The binding site considered here, on a DUF4174 domain-containing protein from Christiangramia, sets a mixed chemical problem. Helices, strands and loops together present greasy side chains (leucine, valine, methionine, tryptophan) closely interspersed with glutamine, asparagine, lysine and acidic residues. A binder must therefore bury hydrophobic surface without stranding the polar groups beside it, and must place any charge of its own with care. The binder is a nanobody, a single antibody domain that meets its target mainly through three loops, CDR1, CDR2 and CDR3. All structures and binding effects described below are computed, and however plausible they look, none has been measured.

Target sequence: MKKLLIFVLTLITYSTMTSQSIADFQWKNRLIVVFTDSINSQKFQEQLELFKNEMDGFNDRKLKLIHHLPHKKQIVLPEVSEWQDSSFYKKNKKKKAADFEVILIGLDGGVKLRQYRLVETKEIFDLIDSMPMRQSEIRENN

Starting nanobody sequence: EVQLVESGGGLVQAGGSLRLSCVASGITDSLPQAAWYRQPPGNERDWVATILFGVAFYADSVKGRFTVSRDNAKNTLYLQMNSLEPEDTATYYCWDFQLSIWGQGTLVTVSS

Here is the predicted structure of the unmutated complex.
Amino acid sequence: MKKLLIFVLTLITYSTMTSQSIADFQWKNRLIVVFTDSINSQKFQEQLELFKNEMDGFNDRKLKLIHHLPHKKQIVLPEVSEWQDSSFYKKNKKKKAADFEVILIGLDGGVKLRQYRLVETKEIFDLIDSMPMRQSEIRENN
Amino acid sequence: EVQLVESGGGLVQAGGSLRLSCVASGITDSLPQAAWYRQPPGNERDWVATILFGVAFYADSVKGRFTVSRDNAKNTLYLQMNSLEPEDTATYYCWDFQLSIWGQGTLVTVSS
């Protein structure tokens, strides 16, 4: 009788990361997109510091923070993704010479805010909380 | 070729401490965006902590007990684990978000 040698291969489960375009978030998430030219941008790091303790507020508002370089983007909050190829920067960063540009994209995919400075958490949350779609969400959760 | 190598695992009694290290070889600017994960025996890999440019985030189960940090000069990521519990028993993995690579893991066993 020949015994079949069974190799017990330890399967390392790799999380497959799905590539998502900015347009894929329409009707799912609100986005803060921060455009910088360097992965090591000091202004981005300062912006992240302002948001770091606001995860419950981000989740409650379906809000994601995206760091966008000229050819790639990363979701940073509420969870961190791999860097993914993205062409959104070229068509959507309005001030090409600015080293820091921030936009808020609503659920409908429209730009609701554009700034060239750090934005405070209260500023973003108050703007979102004033929107009709946000008011509807609040009523449904009650 | 860039490799991530975890070390510092071992057997420790409950309430004890360990410090894990993850060293990136080959590229001096790796690990500014990095994470620790753990895989308990017979379970899926769970997120533990993330560091982005010195800003740290923690899973609820380890908050206040674990600290993630990075030494830029040594290209090394650390996980300081205090007040260890048997439920912390796992293989701990380092992840680099820029390179999208895993380390090989280091085993931590916490006995009661």

Residues are numbered sequentially along each chain. In the starting model, CDR2 supplies most of the hydrophobic contact. The binder's L52 lies against the target's L48 and V80, F53 against I39, N40 and Q45, V55 against L48, E49 and K52, and F57 against K52 and L77. From CDR1, Q33 hydrogen-bonds to the target's Q74 and W83. In CDR3, W95 touches E82, F97 touches V80, Q98 touches I39, and S100 hydrogen-bonds to E82. Each round introduces one or two substitutions into the incumbent, the best design so far.

### Round 1: F57->Y and S100->Q

Introduced into the incumbent, F57->Y in CDR2 and S100->Q in CDR3 together produce a predicted loss in binding, and the starting design remains the incumbent. F57 had rested on the target's K52 and L77, while S100 had hydrogen-bonded to E82. Neither new side chain receives a reliable placement in the model. Tyrosine's added hydroxyl may be less welcome than a plain phenyl ring beside L77, though the pairing leaves the two effects unseparated.

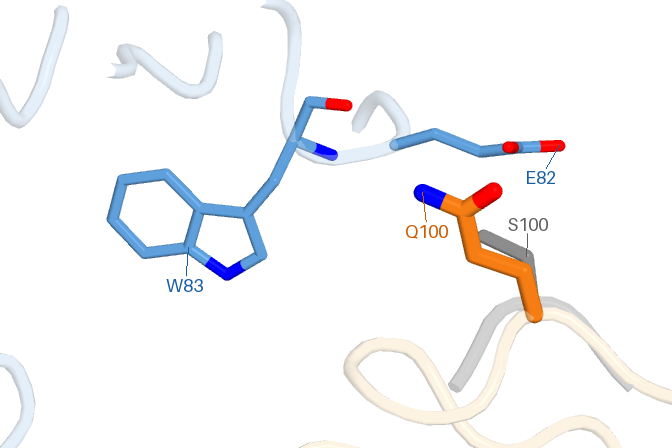
Close-up of S100->Q near the target's E82 and W83, with the old side chain in gray, the new one in orange and the target's residues in blue. These views use one predicted model apiece and draw its polar contacts as dashes; some don't hold up in repeat predictions, and the text doesn't count them.

### Round 2: V55->T and F97->L

For V55->T in CDR2 with F97->L in CDR3, the predicted effect on binding is strongly unfavorable, and the incumbent stands. V55 had contacted the target's L48, E49 and K52; F97 had covered V80. The replacements cannot be placed with any assurance. Leucine is still hydrophobic but has no aromatic ring, which may matter against V80; the threonine could equally be responsible.

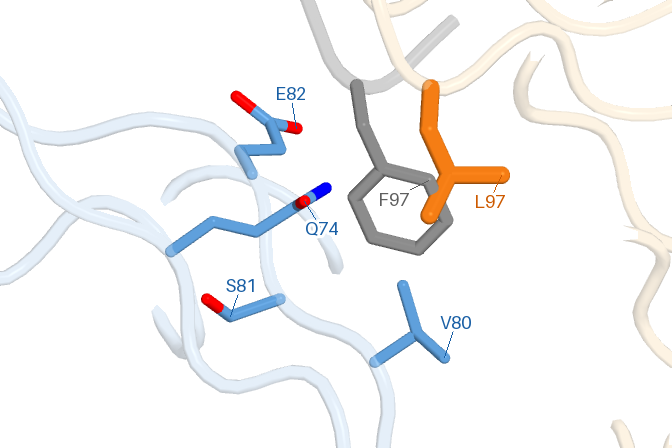
Close-up of F97->L, with the target's Q74, V80, S81 and E82.

### Round 3: L52->I and V55->T

When L52->I and V55->T are introduced together in CDR2, the complex is predicted to be weaker, and the incumbent is kept. L52 had lain against the target's L48 and V80, with V55 alongside on L48, E49 and K52. The model does not settle how the new side chains sit. Isoleucine is as greasy as leucine, so the more conspicuous chemical change is threonine's polar hydroxyl near L48, but this round cannot assign the loss to either residue.

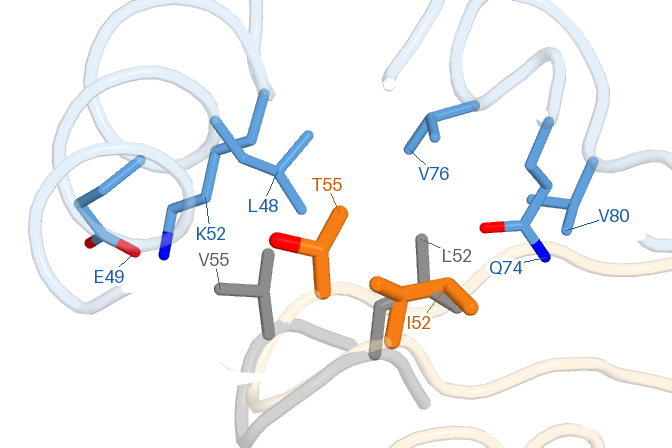
Close-up of L52->I and V55->T, with the target's L48, E49, K52, Q74, V76 and V80.

### Round 4: F97->N and S100->A

With F97->N and S100->A in place in CDR3, the target is predicted to be engaged far worse than by the incumbent, which is retained. F97 had contacted the target's V80, and S100 had hydrogen-bonded to E82. The new contacts are unresolved. Asparagine offers a small polar group where there was a large hydrophobic ring, and alanine's side chain cannot hydrogen-bond at all; either deficit, or both, may contribute.

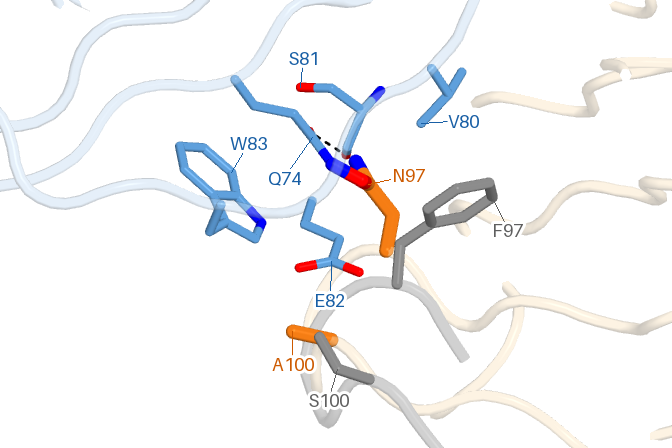
Close-up of F97->N and S100->A, with the target's Q74, V80, S81, E82 and W83.

### Round 5: G54->K and S100->K

With G54->K in CDR2 and S100->K in CDR3, the binder is predicted to bind the target more tightly, and the double variant becomes the incumbent. Position 54 has no steady contact with the target before or after. At position 100, the serine's hydrogen bond to the target's E82 gives way to one from the lysine side chain to the backbone of W83. A positive charge in the neighborhood of acidic E82 is a plausible benefit, although K54 may also have a share in the gain.

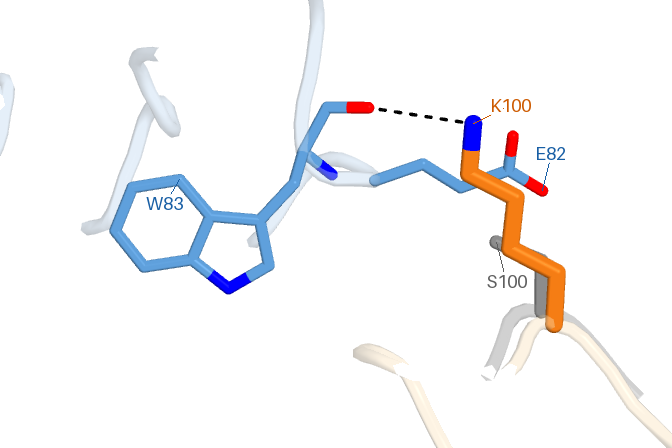
Close-up of S100->K, with the target's E82 and W83.

### Round 6: L52->F and F53->K

Following L52->F and F53->K in CDR2, the target is expected to be bound far worse than by the incumbent, which is carried forward unchanged. L52 had contacted the target's L48 and V80, and F53 had rested on N40, F44 and Q45. The model gives no dependable position for either replacement. Exchanging an aromatic ring for a charged lysine beside F44 is a likely cost, but the bulkier phenylalanine at 52 is not exonerated.

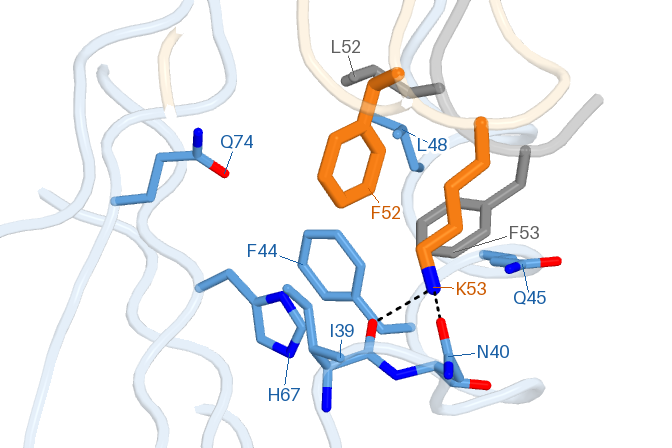
Close-up of L52->F and F53->K, with the target's I39, N40, F44, Q45, L48, H67 and Q74.

### Round 7: V55->P and Q98->R

Introduced into the incumbent, V55->P in CDR2 and Q98->R in CDR3 produce a large predicted loss in binding, and the incumbent is unchanged. V55 had touched the target's L48, E49 and K52, and Q98 had touched I39. Where the new side chains go is left uncertain. Arginine brings a full charge to a position whose partner, I39, is purely hydrophobic, which may be part of the difficulty.

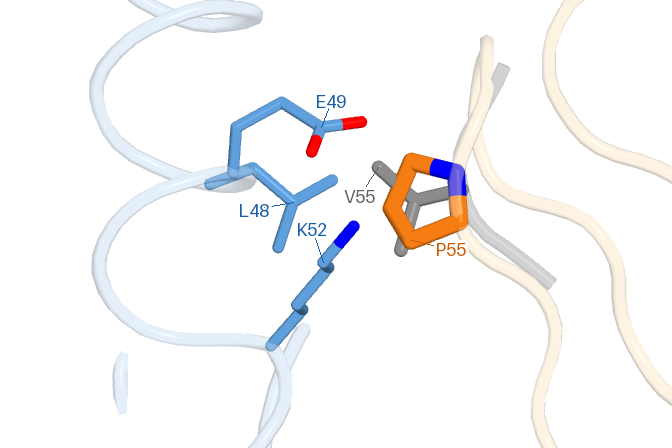
Close-up of V55->P, with the target's L48, E49 and K52.

### Round 8: Q33->V and F53->N

For Q33->V in CDR1 with F53->N in CDR2, the predicted effect on binding is again strongly unfavorable, and neither substitution is kept. Q33 had hydrogen-bonded to the target's Q74 and W83 while also contacting I39 and W83; F53 had covered N40, F44 and Q45. No trustworthy new contacts emerge. Valine's side chain cannot replace the glutamine's hydrogen bonds, and asparagine has no aromatic ring, so both changes remove something the site appears to use.

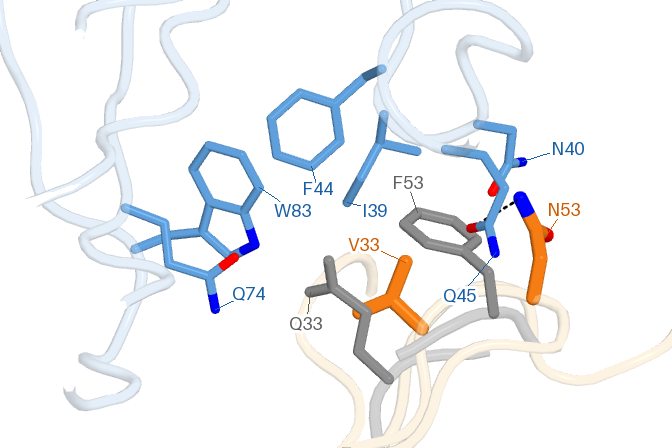
Close-up of Q33->V and F53->N, with the target's I39, N40, F44, Q45, Q74 and W83.

### Round 9: V55->P

When V55->P is introduced alone in CDR2, the complex is predicted to be weaker, and V55 stays in the incumbent. Here the proline is placed clearly, touching the same target residues as the valine did: L48, E49 and K52. The neighboring F57 even gains contact with K52. The contacts therefore do not explain the loss, but the round does isolate proline at 55 as unfavorable in the prediction.

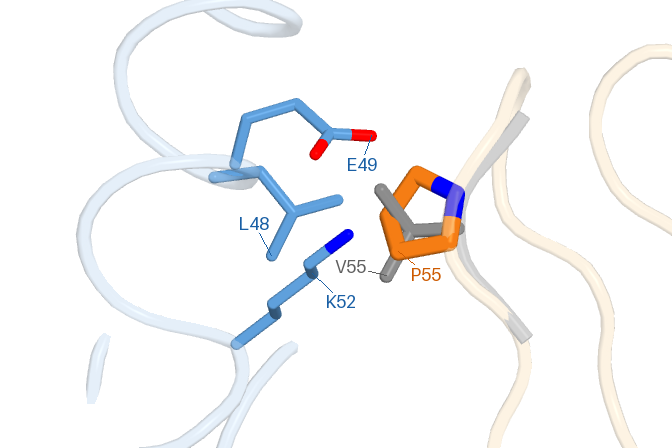
Close-up of V55->P alone, with the target's L48, E49 and K52.

### Round 10: F53->G and F97->K

With F53->G in CDR2 and F97->K in CDR3, the target is predicted to be engaged worse than by the incumbent, which is retained. F53's contacts with the target's N40, F44 and Q45 dwindle to a slight brush of glycine against I39, N40 and Q45. F97 had touched V80 and S81; K97 touches I75 and V80. The whole pose shifts, and the backbones of L52 and K54 each gain a hydrogen bond to Q45, while F57 gains contact with L48. These gains evidently do not compensate, perhaps because both aromatic rings are gone.

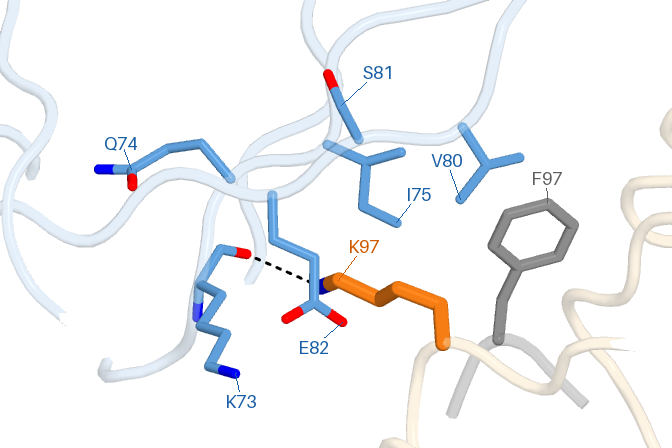
Close-up of F97->K, with the target's K73, Q74, I75, V80, S81 and E82.

### Round 11: F97->Y

With F97->Y in CDR3, the binder is predicted to bind the target more tightly, and Y97 enters the incumbent. Phenylalanine and tyrosine contact the same target residues, V80 and S81, so the contacts listed do not account for the gain. Tyrosine does keep the aromatic ring while adding a hydroxyl, a reasonable match for a hydrophobic valine beside a polar serine.

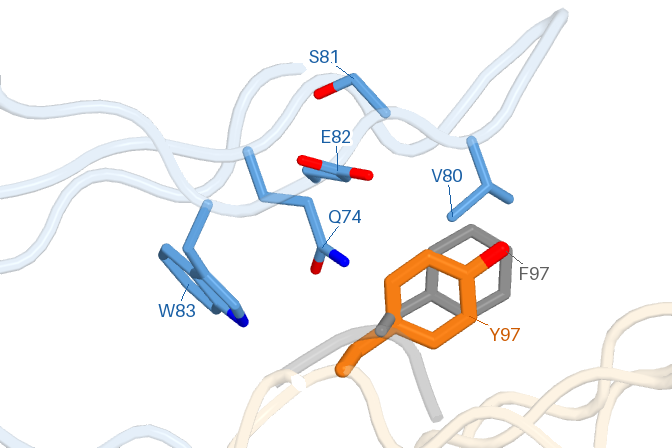
Close-up of F97->Y, with the target's Q74, V80, S81, E82 and W83.

### Round 12: A56->T and F57->L

Following A56->T and F57->L in CDR2, the target is expected to be bound better than by the incumbent, and both substitutions are carried forward. A56 had no steady contact; the backbone of T56 hydrogen-bonds to the target's K52. F57 had touched M55, L77 and V80, whereas L57 touches K52. Elsewhere, Q33 gains contact with W83, F53 exchanges F44 for I39, and the backbone of K54 hydrogen-bonds to Q45, while T50 loses V80 and L52 loses V76. The added hydrogen bonds may outweigh the lost hydrophobic contact, but the two substitutions are not separated.

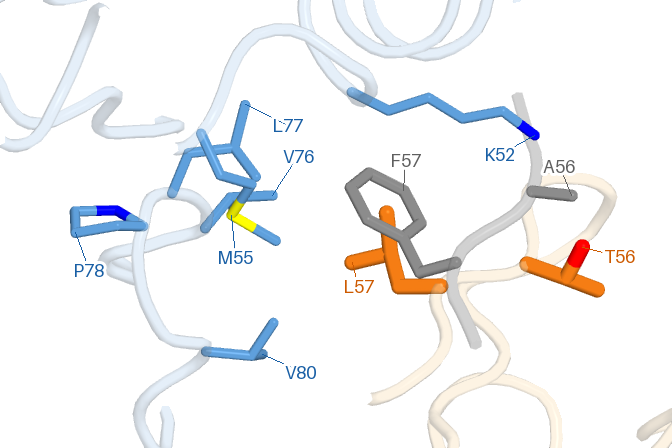
Close-up of A56->T and F57->L, with the target's K52, M55, V76, L77, P78 and V80.

### Round 13: V55->P and Y97->E

Introduced into the incumbent, V55->P in CDR2 and Y97->E in CDR3 produce a large predicted loss in binding, and both are dropped. V55 had contacted the target's Q45, L48 and E49, and Y97 had contacted V80 and S81. The modelled positions of the replacements are too uncertain to interpret. Glutamate puts a negative charge where an aromatic ring had covered V80, a probable handicap in addition to the proline.

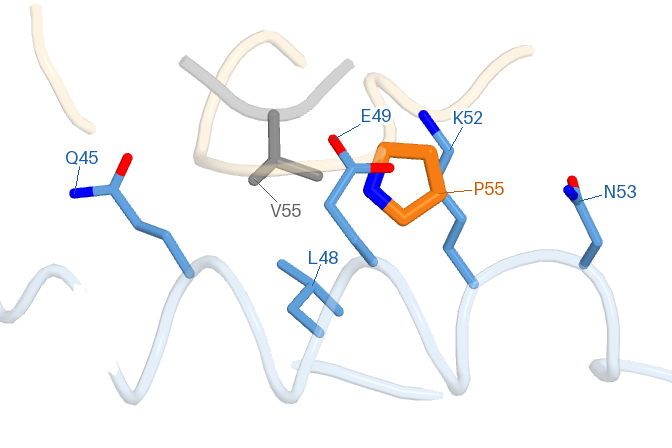
Close-up of V55->P, with the target's Q45, L48, E49, K52 and N53.

### Round 14: K54->R and K100->E

For K54->R in CDR2 with K100->E in CDR3, the predicted effect on binding is strongly unfavorable, and the incumbent keeps both lysines. The pose shifts. The K54 backbone's hydrogen bond to the target's Q45 is replaced by a salt bridge from R54 to E49. K100 had contacted E82 and hydrogen-bonded to the backbone of W83; E100 instead forms a salt bridge with K72. Q33 gives up Q74 and W83 for N40 and the backbone of I39, and T50 gains V80. Two new salt bridges thus fail to rescue the design, possibly because a negative charge at 100 suits the surroundings of E82 poorly.

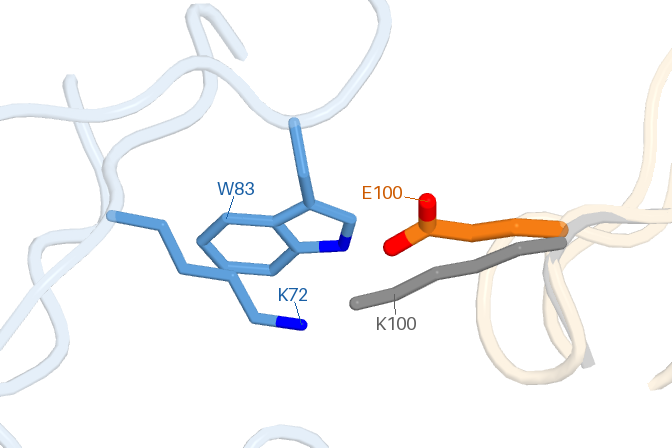
Close-up of K100->E, with the target's K72 and W83.

### Round 15: L57->Y and Y97->Q

When L57->Y in CDR2 and Y97->Q in CDR3 are introduced, the complex is predicted to be much weaker, and the incumbent is unaltered. L57 had touched the target's K52, and Y97 had touched V80 and S81. Neither new side chain can be located reliably. Glutamine can still hydrogen-bond but has no ring to lay against V80, which may explain part of the loss; the contribution of Y57 is unknown.

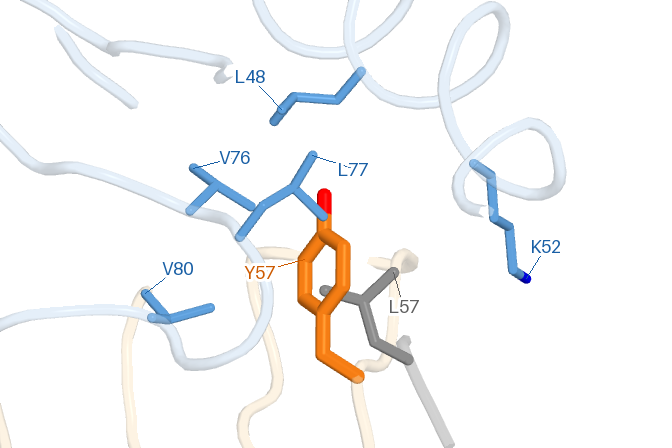
Close-up of L57->Y, with the target's L48, K52, V76, L77 and V80.

### Round 16: P32->L and Q98->I

With P32->L in CDR1 and Q98->I in CDR3, the target is predicted to be engaged better than by the incumbent, and the pair is adopted. Position 32 makes no steady contact with the target in either design. Position 98 touches I39 both before and after, but now as isoleucine. Matching one hydrophobic side chain with another is a sensible source of the gain, although a contribution from L32 cannot be excluded.

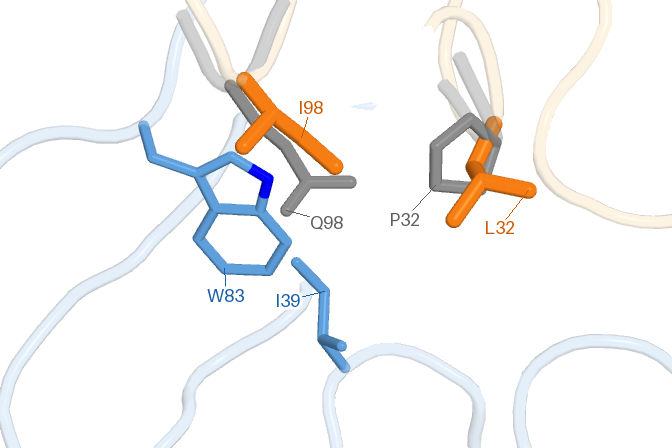
Close-up of P32->L and Q98->I, with the target's I39 and W83.

### Round 17: T56->V and K100->V

With T56->V in CDR2 and K100->V in CDR3, the binder is predicted to bind the target far less tightly, and the incumbent stands. The T56 backbone had hydrogen-bonded to the target's K52, while K100 had contacted E82 and hydrogen-bonded to the backbone of W83. The new arrangement is unresolved. Valine has neither the charge nor the hydrogen-bonding side chain of lysine, a likely penalty at position 100, while the role of V56 remains open.

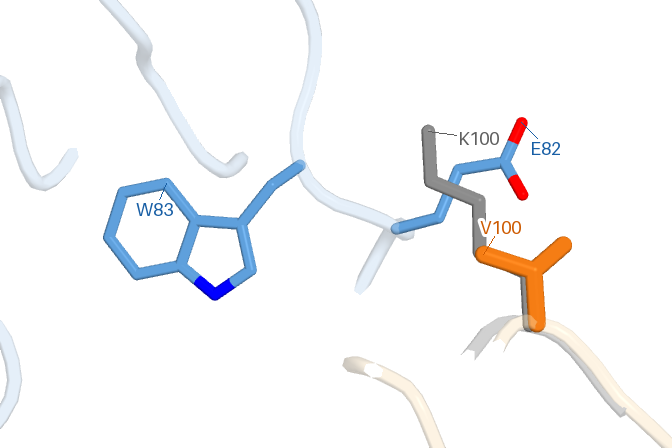
Close-up of K100->V, with the target's E82 and W83.

### The resulting design

The best design overall is the incumbent from round 16. It differs from the start by P32->L, G54->K, A56->T, F57->L, F97->Y, Q98->I and S100->K, and its predicted binding is far better than that of the starting nanobody.

Final nanobody sequence: EVQLVESGGGLVQAGGSLRLSCVASGITDSLLQAAWYRQPPGNERDWVATILFKVTLYADSVKGRFTVSRDNAKNTLYLQMNSLEPEDTATYYCWDYILKIWGQGTLVTVSS

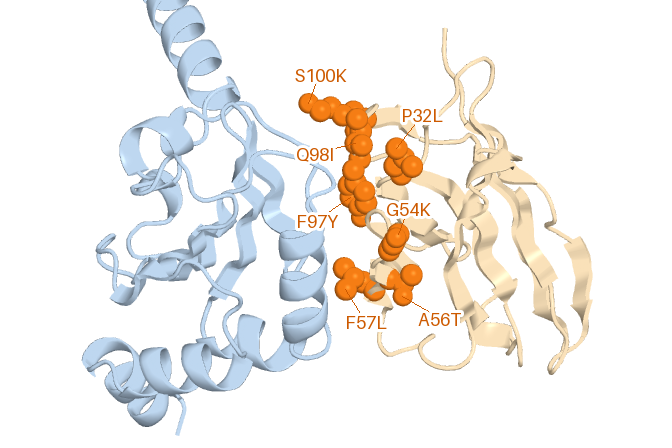
The whole final complex, with the target in pale blue, the binder in pale orange and the side chains that differ from the start as orange spheres.

### What this target wants from a binder

The predictions favor a largely hydrophobic CDR2 flanked by selective polar contacts. At position 53, an aromatic ring over the target's I39, N40 and Q45 looks valuable: lysine, asparagine and glycine all accompany losses, though always alongside another substitution. Position 52 is best left as leucine on present evidence, since isoleucine and phenylalanine appear only in losing pairs. Valine is favored at 55, against Q45, L48 and E49. Proline there is unfavorable even alone, and threonine appears only in weaker pairs. At 57, leucine is the choice that accompanies a gain, reaching K52, M55 and L77 in the final model, while tyrosine accompanies two losses.

In CDR3, position 97 calls for an aromatic side chain over V80 and S81. Tyrosine improves on phenylalanine by itself, whereas leucine, asparagine, lysine, glutamate and glutamine all occur in weaker designs. Position 98 appears to prefer a hydrophobic partner for I39 and to tolerate arginine poorly, but both results come from pairs. Position 100 favors lysine, close to E82 and hydrogen-bonded to the backbone of W83; glutamine, alanine, glutamate and valine all accompany losses. In CDR1, a glutamine at 33 that can hydrogen-bond to Q74 and W83 is worth keeping, with valine the only alternative examined.

The roles of positions 32, 54 and 56 are less certain, because their favorable substitutions were never tested alone. One possible blemish also remains: the binder's D60 lies close to the target's D56, two like charges that no round addresses. Above all, a new contact is not in itself a gain. The predictions advise against trading the aromatic, hydrophobic and lysine contacts described here for salt bridges elsewhere.